Engineer: An arginine on a helix of our target, a Micromonospora STAS domain-containing protein, meets two aspartates and a phenylalanine from a nanobody binder.

The target is: MSAQLLVIEVDRHDAGRAELRLTGDLDFDSSPELIDVVAALRRDGYQQFVIDLSGVGLCDSSGLSALVVAYRGGSAPLRLTGVNPTLRQLLDRTGLAELLKLPLAAGDDVQAAG

The starting nanobody is: EVQLVESGGGLVQAGGSLRLSCAASGRTLSNYLVGWFRQAPGKERTFVARIFIDDGSTYYADSVKGRFTISRDNAKNTVYLQMNSLKPEDTAIYYCAALNLDYGDPSFDYWGQGTQVTVSS

In silico complex, binder last:
């Protein structure tokens, strides 16, 4: 079994910026860890977050909820990167891509002809 | 645990209005994200509008912005979609869905059965 325990790597930067790299599954069991890490970073004065999801395999409804909660829990922007096409399609269909201010995918850019 | 029932669909002429209701039972929606989605014949389900129940903040798809309004009545545990200036391209089955934002409990996506909206020319 390829158990996909969530590992969160934190990279702290100047100007109150932090990057979180998630590897594994973001689900009911692991979602509290993401929220706790973000909350701790906020208490330490970090306000701008980038969450790299390129290593995330499974993201269920609990994981989506955790991303929404993380987004709403601060006054500063939270951005997602490394969103694979399957996860991006799920976020687009549920309207969460606009809520979470994801950058437009190349194929979804309105600059495309027609 | 949470049951969602849509109502208010029907046949309406272009330019007309309808109000859809999404009534929830089982639990209050106080910590939920509720959205409206629609599915036209032969097409995939697409996002229409959403509301955070706790603070009432809203977001709309570009295709409906300015014509549709999502709102809530917490006393009735109900979310509404007021649809004005309806167009034939708004013809679809409309679904409401709820996402539990209490990540510490099991989160489930709940979907209603849908209500048909048909806009005639």
């Amino acid at each position: 079994m390829s158990a996909q325990l969530l590992v969160i790597e934190v990279d702290r930067h100047d100007a109150g910026r932090a990057e979180l790299r998630l590897t594994g599954d973001l689900d009911f069991d692991s979602s509290p860890e993401l929220i706790d890490v973000v909350a701790a970073l906020r208490r330490d004065g970090y306000q701008q977050f980038v969450i790299d999801l390129s290593g995330v395999g499974l993201c269920d409804s609990s994981g989506l909820s955790a991303l929404v909660v993380a987004y709403r829990g601060g006054s500063a922007p939270l951005r997602l990167t490394g969103v694979n096409p399957t996860l991006r399609q799920l976020l687009d269909r549920t309207g969460l891509a606009e809520l979470l201010k994801l950058p437009l995918a190349a194929g979804d850019d309105v600059q495309a002809a027609g | 645990e949470v049951q969602l029932v849509e109502s208010g669909g029907g046949l309406v002429q272009a330019g007309g209005s309808l109000r859809l209701s999404c009534a929830a039972s089982g639990r209050t929606l106080s910590n939920y994200l509720v959205g409206w989605f629609r599915q036209a014949p032969g097409k995939e389900r697409t996002f229409v509008a959403r509301i955070f129940i706790d603070d009432g903040s809203t977001y709309y798809a570009d295709s409906v912005k300015g014509r549709f309004t999502i709102s809530r009545d917490n006393a009735k545990n109900t979310v509404y979609l007021q649809m004005n200036s309806l167009k034939p391209e708004d013809t679809a089955i409309y679904y409401c869905a709820a996402l539990n934002l209490d990540y510490g409990d099991p989160s489930f996506d709940y979907w209603g059965q849908g209500t048909q909206v048909t806009v005639s020319s």

Analyst: That is target Arg72, numbering sequentially along each chain rather than by an antibody scheme. It belongs to a mostly helical site, along with hydrophobic Val68, Leu96 and Leu99 and polar Ser61, Ser62 and Ser65. All structures and binding outcomes here are predictions, not measurements.

Engineer: Binder Ser107 in CDR3 rests against target Ser62. What does S107N do?

Analyst: The swap is predicted to be neutral, so the starting design remains the incumbent, our best so far. Asparagine makes no lasting contact, suggesting that the original touch contributes little.

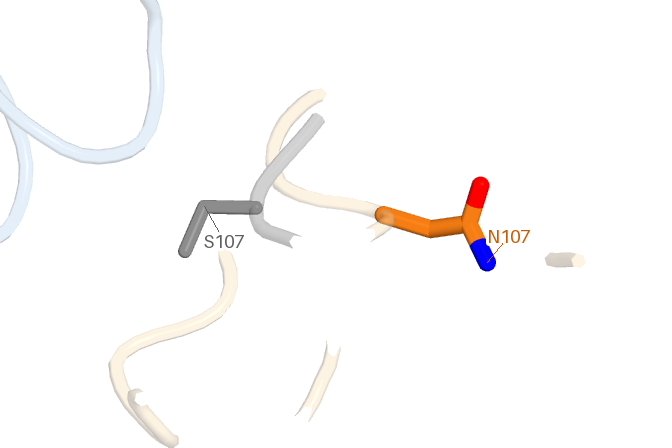
S107N is overlaid with the old side chain gray and the new orange; target residues, blue in other close-ups, are too distant to appear. Throughout, dashed lines are the polar contacts of just the one model drawn; the text follows the consensus of the predictions, so the two can differ.

Engineer: And R50S, where the CDR2 arginine grazes target Leu99?

Analyst: Predicted affinity is lower, and Arg50 stays. The variant has no reliable pose, so contacts cannot explain the loss.

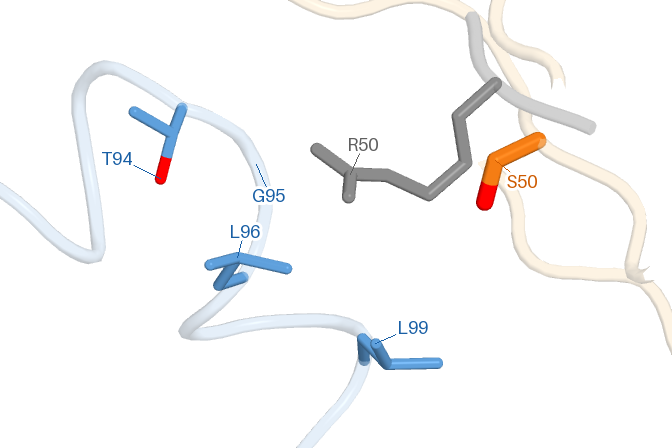
R50S is shown with target Thr94, Gly95, Leu96 and Leu99.

Engineer: Binder Phe52, also in CDR2, lies against target Val68, Arg72 and Leu99. How does F52L fare?

Analyst: It comes out far behind in the prediction and cannot be placed with confidence. Leucine is hydrophobic too, but probably covers less of this patch than a flat ring.

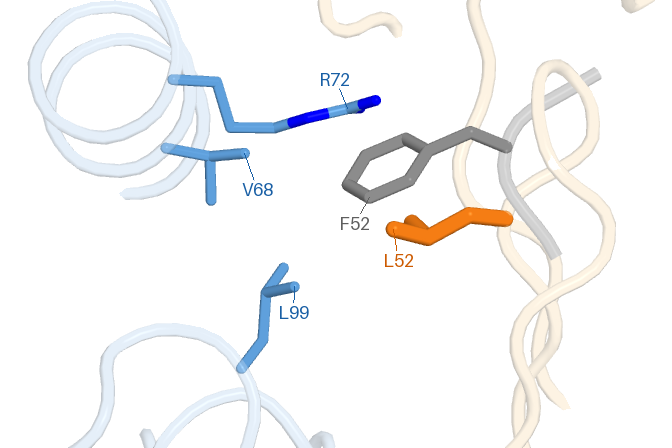
F52L is shown with target Val68, Arg72 and Leu99.

Engineer: What about D109L? That CDR3 aspartate only brushes target Ser61.

Analyst: It is computed to be favorable and joins the incumbent. Leucine just skims target Ser61 and Thr94, while binder Ser107 gains a hydrogen bond to target Ser65. The benefit may come from that bond, or from shedding a charge that is costly to bury.

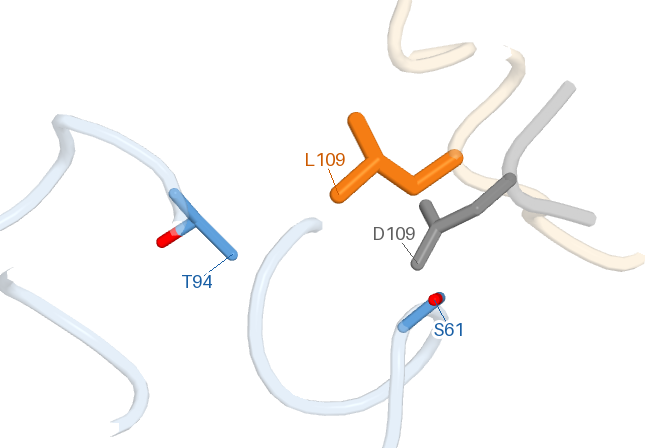
D109L appears with target Ser61 and Thr94.

Engineer: Suppose F52H changes the ring lying on target Val68, Arg72 and Leu99.

Analyst: That is predicted to be severely damaging, with no dependable pose. Histidine is smaller and more polar, which likely suits the hydrophobic patch poorly.

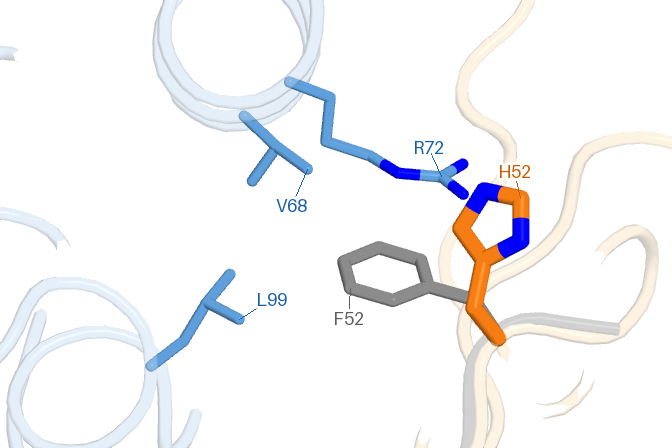
F52H is overlaid on the earlier pose with target Val68, Arg72 and Leu99.

Engineer: Binder Asp54 forms a salt bridge with target Arg72, Pro106 contacts target Phe28, and Ser107 hydrogen-bonds to target Ser62 and Ser65. What of D54Y, P106Y and S107K together?

Analyst: Predicted affinity is far lower, and the placement is uncertain. Losing the charge pair or crowding the target's serines could be responsible, but no single swap can be blamed.

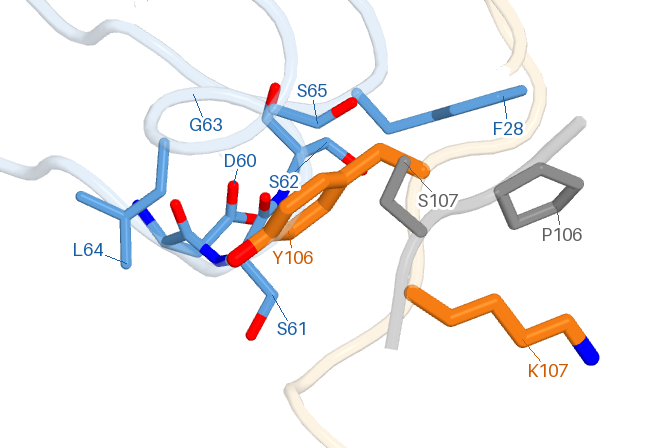
P106Y and S107K are overlaid on the earlier pose with target Phe28 and Asp60 through Ser65.

Engineer: Binder Tyr59 in CDR2 leans on target Glu98. Does Y59H matter?

Analyst: It is predicted to be tolerated, without gain, so Tyr59 stays. Histidine keeps the Glu98 contact, which apparently accepts either ring.

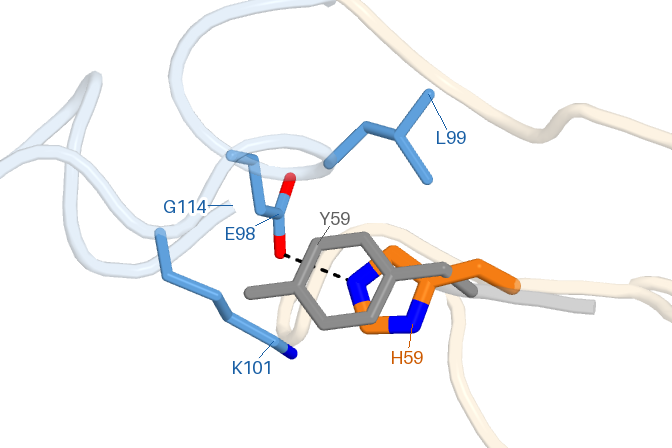
Y59H appears with target Glu98, Leu99, Lys101 and Gly114.

Engineer: In CDR1, Leu33 lightly touches target Val68, Leu96 and Leu99. What happens with L33F?

Analyst: It is computed to be strongly unfavorable, and no trustworthy pose emerges. Light contact need not mean spare room, and the rigid ring may not fit.

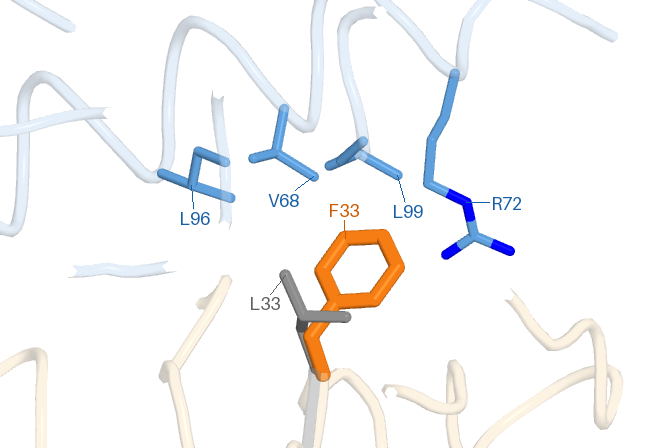
L33F is overlaid on the earlier pose with target Val68, Arg72, Leu96 and Leu99.

Engineer: How about F52M, at the contact with target Val68, Arg72 and Leu99?

Analyst: It is predicted to be highly deleterious, leaving the pose unresolved. A flexible methionine probably cannot reproduce the ring's broad, rigid face.

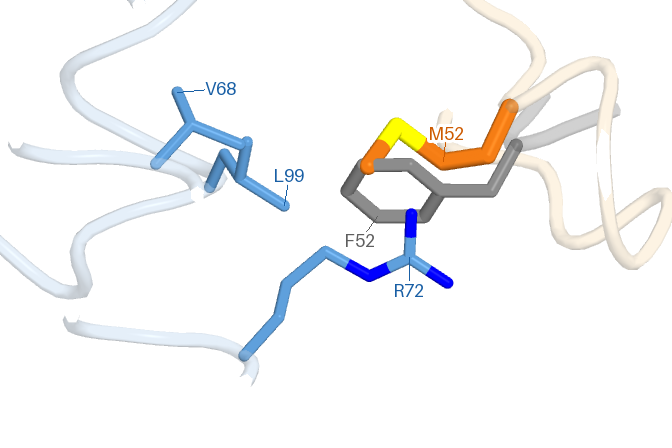
F52M is shown with target Val68, Arg72 and Leu99.

Engineer: And F52Y, which adds a hydroxyl to the ring on that same patch?

Analyst: It comes out behind in the prediction, though less severely, and Phe52 stays. Tyrosine keeps target Val68 and Arg72 but loses Leu99, while binder Tyr59 loses target Glu98. Accommodating the hydroxyl may shift the loop.

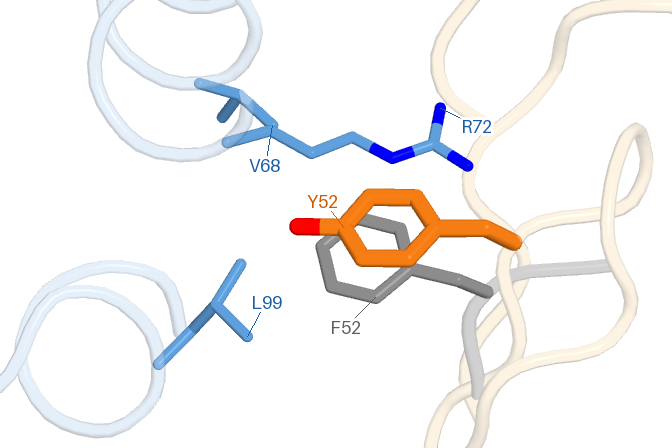
F52Y is shown with target Val68, Arg72 and Leu99.

Engineer: Binder Leu101 in CDR3 sits against target Ser65 and Val68. What does L101S give?

Analyst: Predicted affinity is much lower, with no convincing placement. Small, polar serine presumably leaves Val68 without its hydrophobic cover.

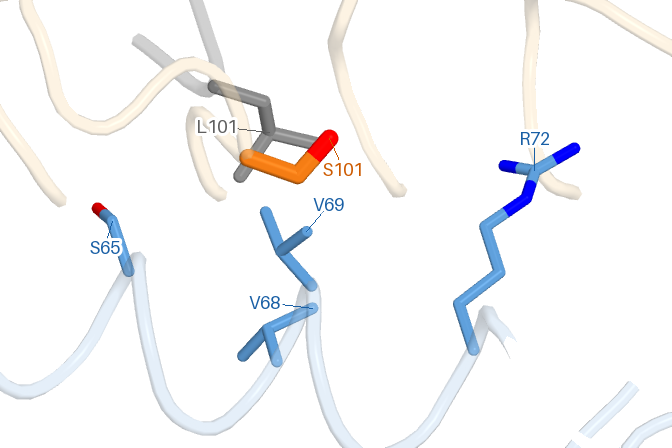
L101S appears with target Ser65, Val68, Val69 and Arg72.

Engineer: Take Y59K, L101D and P106R together. The tyrosine touches target Glu98, the leucine Ser65 and Val68, and the proline Phe28.

Analyst: This variant is predicted to be severely damaging and has no reliable pose. Putting charges against Val68 and Phe28 is a plausible cause, although the swaps' effects cannot be separated.

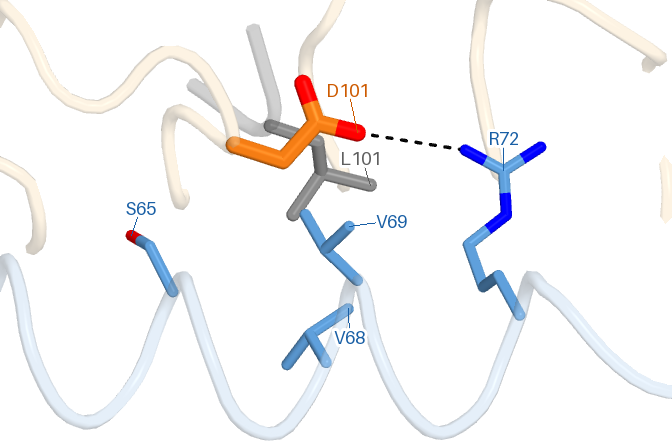
L101D appears with target Ser65, Val68, Val69 and Arg72.

Engineer: What about F52I, S107G and F108Y? Binder Phe52 covers target Val68, Arg72 and Leu99, Ser107 bonds to target Ser62 and Ser65, and Phe108 grazes target Ser61.

Analyst: The combination comes out far behind in the prediction, its contacts undetermined. Losing Phe52 could suffice, given the other swaps there, so this says little about the accompanying changes.

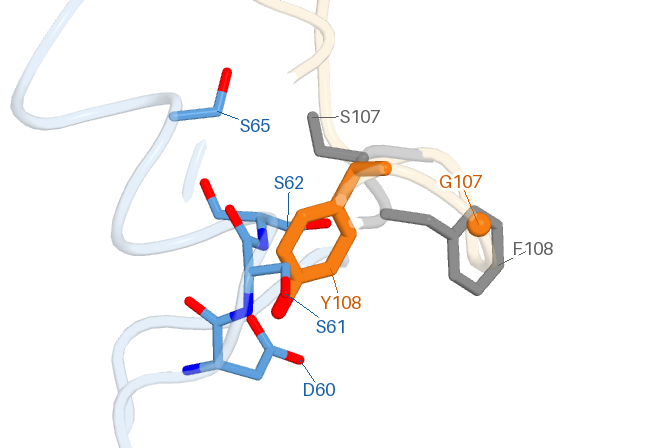
S107G and F108Y are overlaid on the earlier pose with target Asp60, Ser61, Ser62 and Ser65.

Engineer: Binder Arg50 still only brushes target Leu99. How does R50Y do?

Analyst: It is predicted to be beneficial and joins D109L in the incumbent. Tyrosine hydrogen-bonds to the backbone of target Thr94 and lies against Thr94, Gly95, Leu96 and Leu99. Binder Leu33 now settles on target Leu99, while binder Tyr59 leaves target Glu98. The gain likely comes from covering hydrophobic surface while satisfying a polar backbone group.

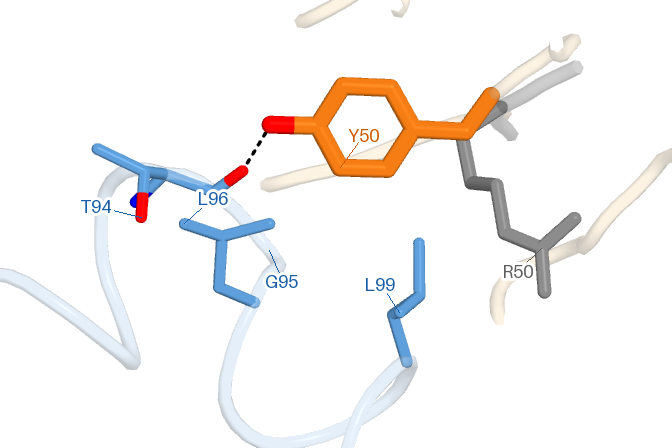
R50Y is shown with target Thr94, Gly95, Leu96 and Leu99.

Engineer: In CDR3, the backbone of Asn100 bonds to target Ser65, Asp105 skims target Phe28, and Leu109 now rests on target Thr94. What follows from N100G, D105E and L109W?

Analyst: Together they are predicted to be advantageous, and all enter the incumbent. Gly100 keeps the backbone bond, Glu105 grazes target Phe28 and Ser62, and Trp109 reaches target Leu96 as well as Thr94. Binder Tyr103 gains packing and a hydrogen bond with target Asp36, while the binder's own Leu99 loses target Ser61. Tryptophan may bury more surface and glycine may let the loop adjust, but neither effect is isolated.

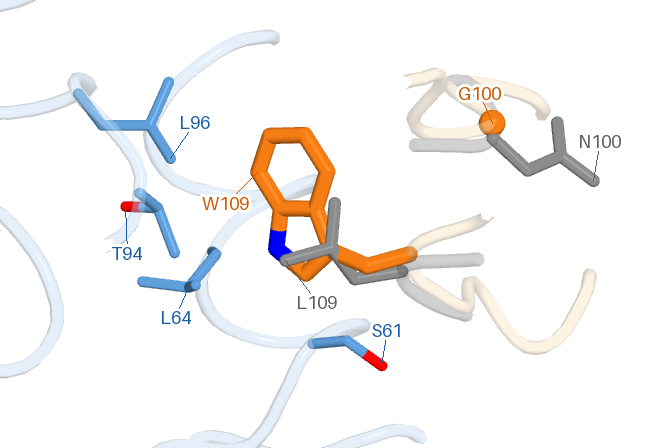
L109W and N100G appear with target Ser61, Leu64, Thr94 and Leu96.

Engineer: Consider Y50H, L101F and S107E. The tyrosine bonds to target Thr94 and covers Gly95, Leu96 and Leu99. The leucine touches target Ser65, Val68 and Val69, and the serine bonds to target Ser61, Ser62 and Ser65.

Analyst: The set is computed to be strongly unfavorable, so the incumbent stands. His50 keeps the backbone bond but loses target Leu99. Phe101 trades target Ser65 and Val69 for Arg72, and Glu107 retains only its backbone bond to target Ser61. Binder Tyr103 also loses target Asp36. The larger side chains may displace CDR3, though each swap's share is unknown.

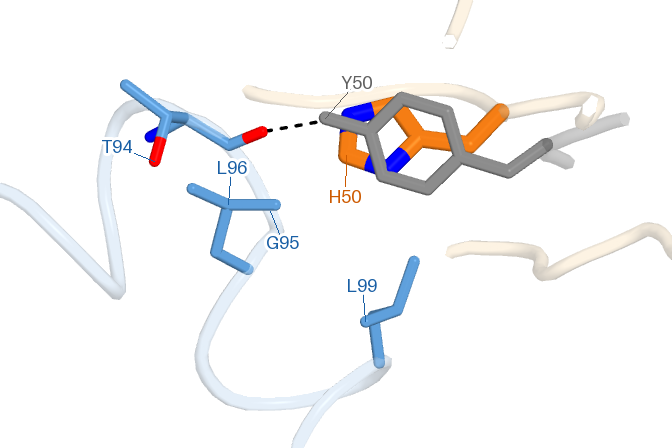
Y50H is shown with target Thr94, Gly95, Leu96 and Leu99.

Engineer: Which design is best overall?

Analyst: The one carrying R50Y, N100G, D105E and D109W, the last by way of leucine. It comes out far ahead of the start in the prediction, with moderate confidence in its modelled interface.

Its sequence is: EVQLVESGGGLVQAGGSLRLSCAASGRTLSNYLVGWFRQAPGKERTFVAYIFIDDGSTYYADSVKGRFTISRDNAKNTVYLQMNSLKPEDTAIYYCAALGLDYGEPSFWYWGQGTQVTVSS

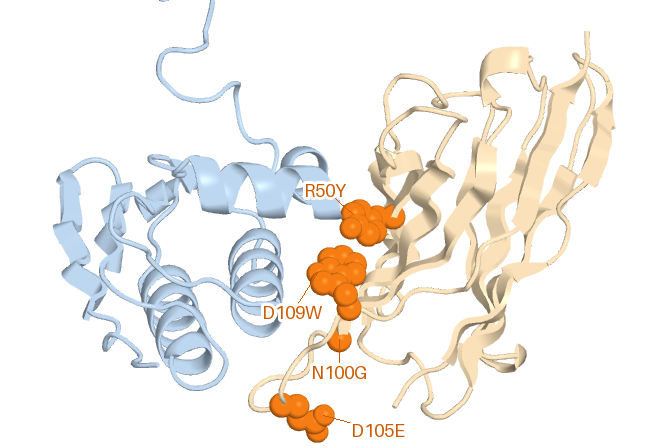
The final complex shows the target in pale blue and the binder in pale orange, with side chains changed from the start as orange spheres.

Engineer: So what does this target want from a binder?

Analyst: The predictions favor aromatic cover for its hydrophobic patch: binder Phe52 on target Val68, Arg72 and Leu99, and Tyr50 along target Thr94 to Leu96, with a hydrogen bond to the backbone. They also favor leucine at binder position 101, against the target's valines, and a hydrophobic residue at 109, near Thr94.

Around that core, the modelled binder pairs Asp54 and Asp55 with target Arg72, and Gly100 and Ser107 with the target's serines. Binder Tyr103 meets target Pro32, Ile35 and Asp36, Pro106 meets target Phe28, and framework Phe37 and Phe47 meet target Thr94 and Gly95. Most of these contacts are not tested singly.

On the binder, the predictions argue against replacing Phe52, even conservatively, putting phenylalanine at 33, or shrinking 50 or 101 to serine. Combinations that put bulk or charge at 101, 106 or 107 are also disfavored, though the responsible swaps remain uncertain.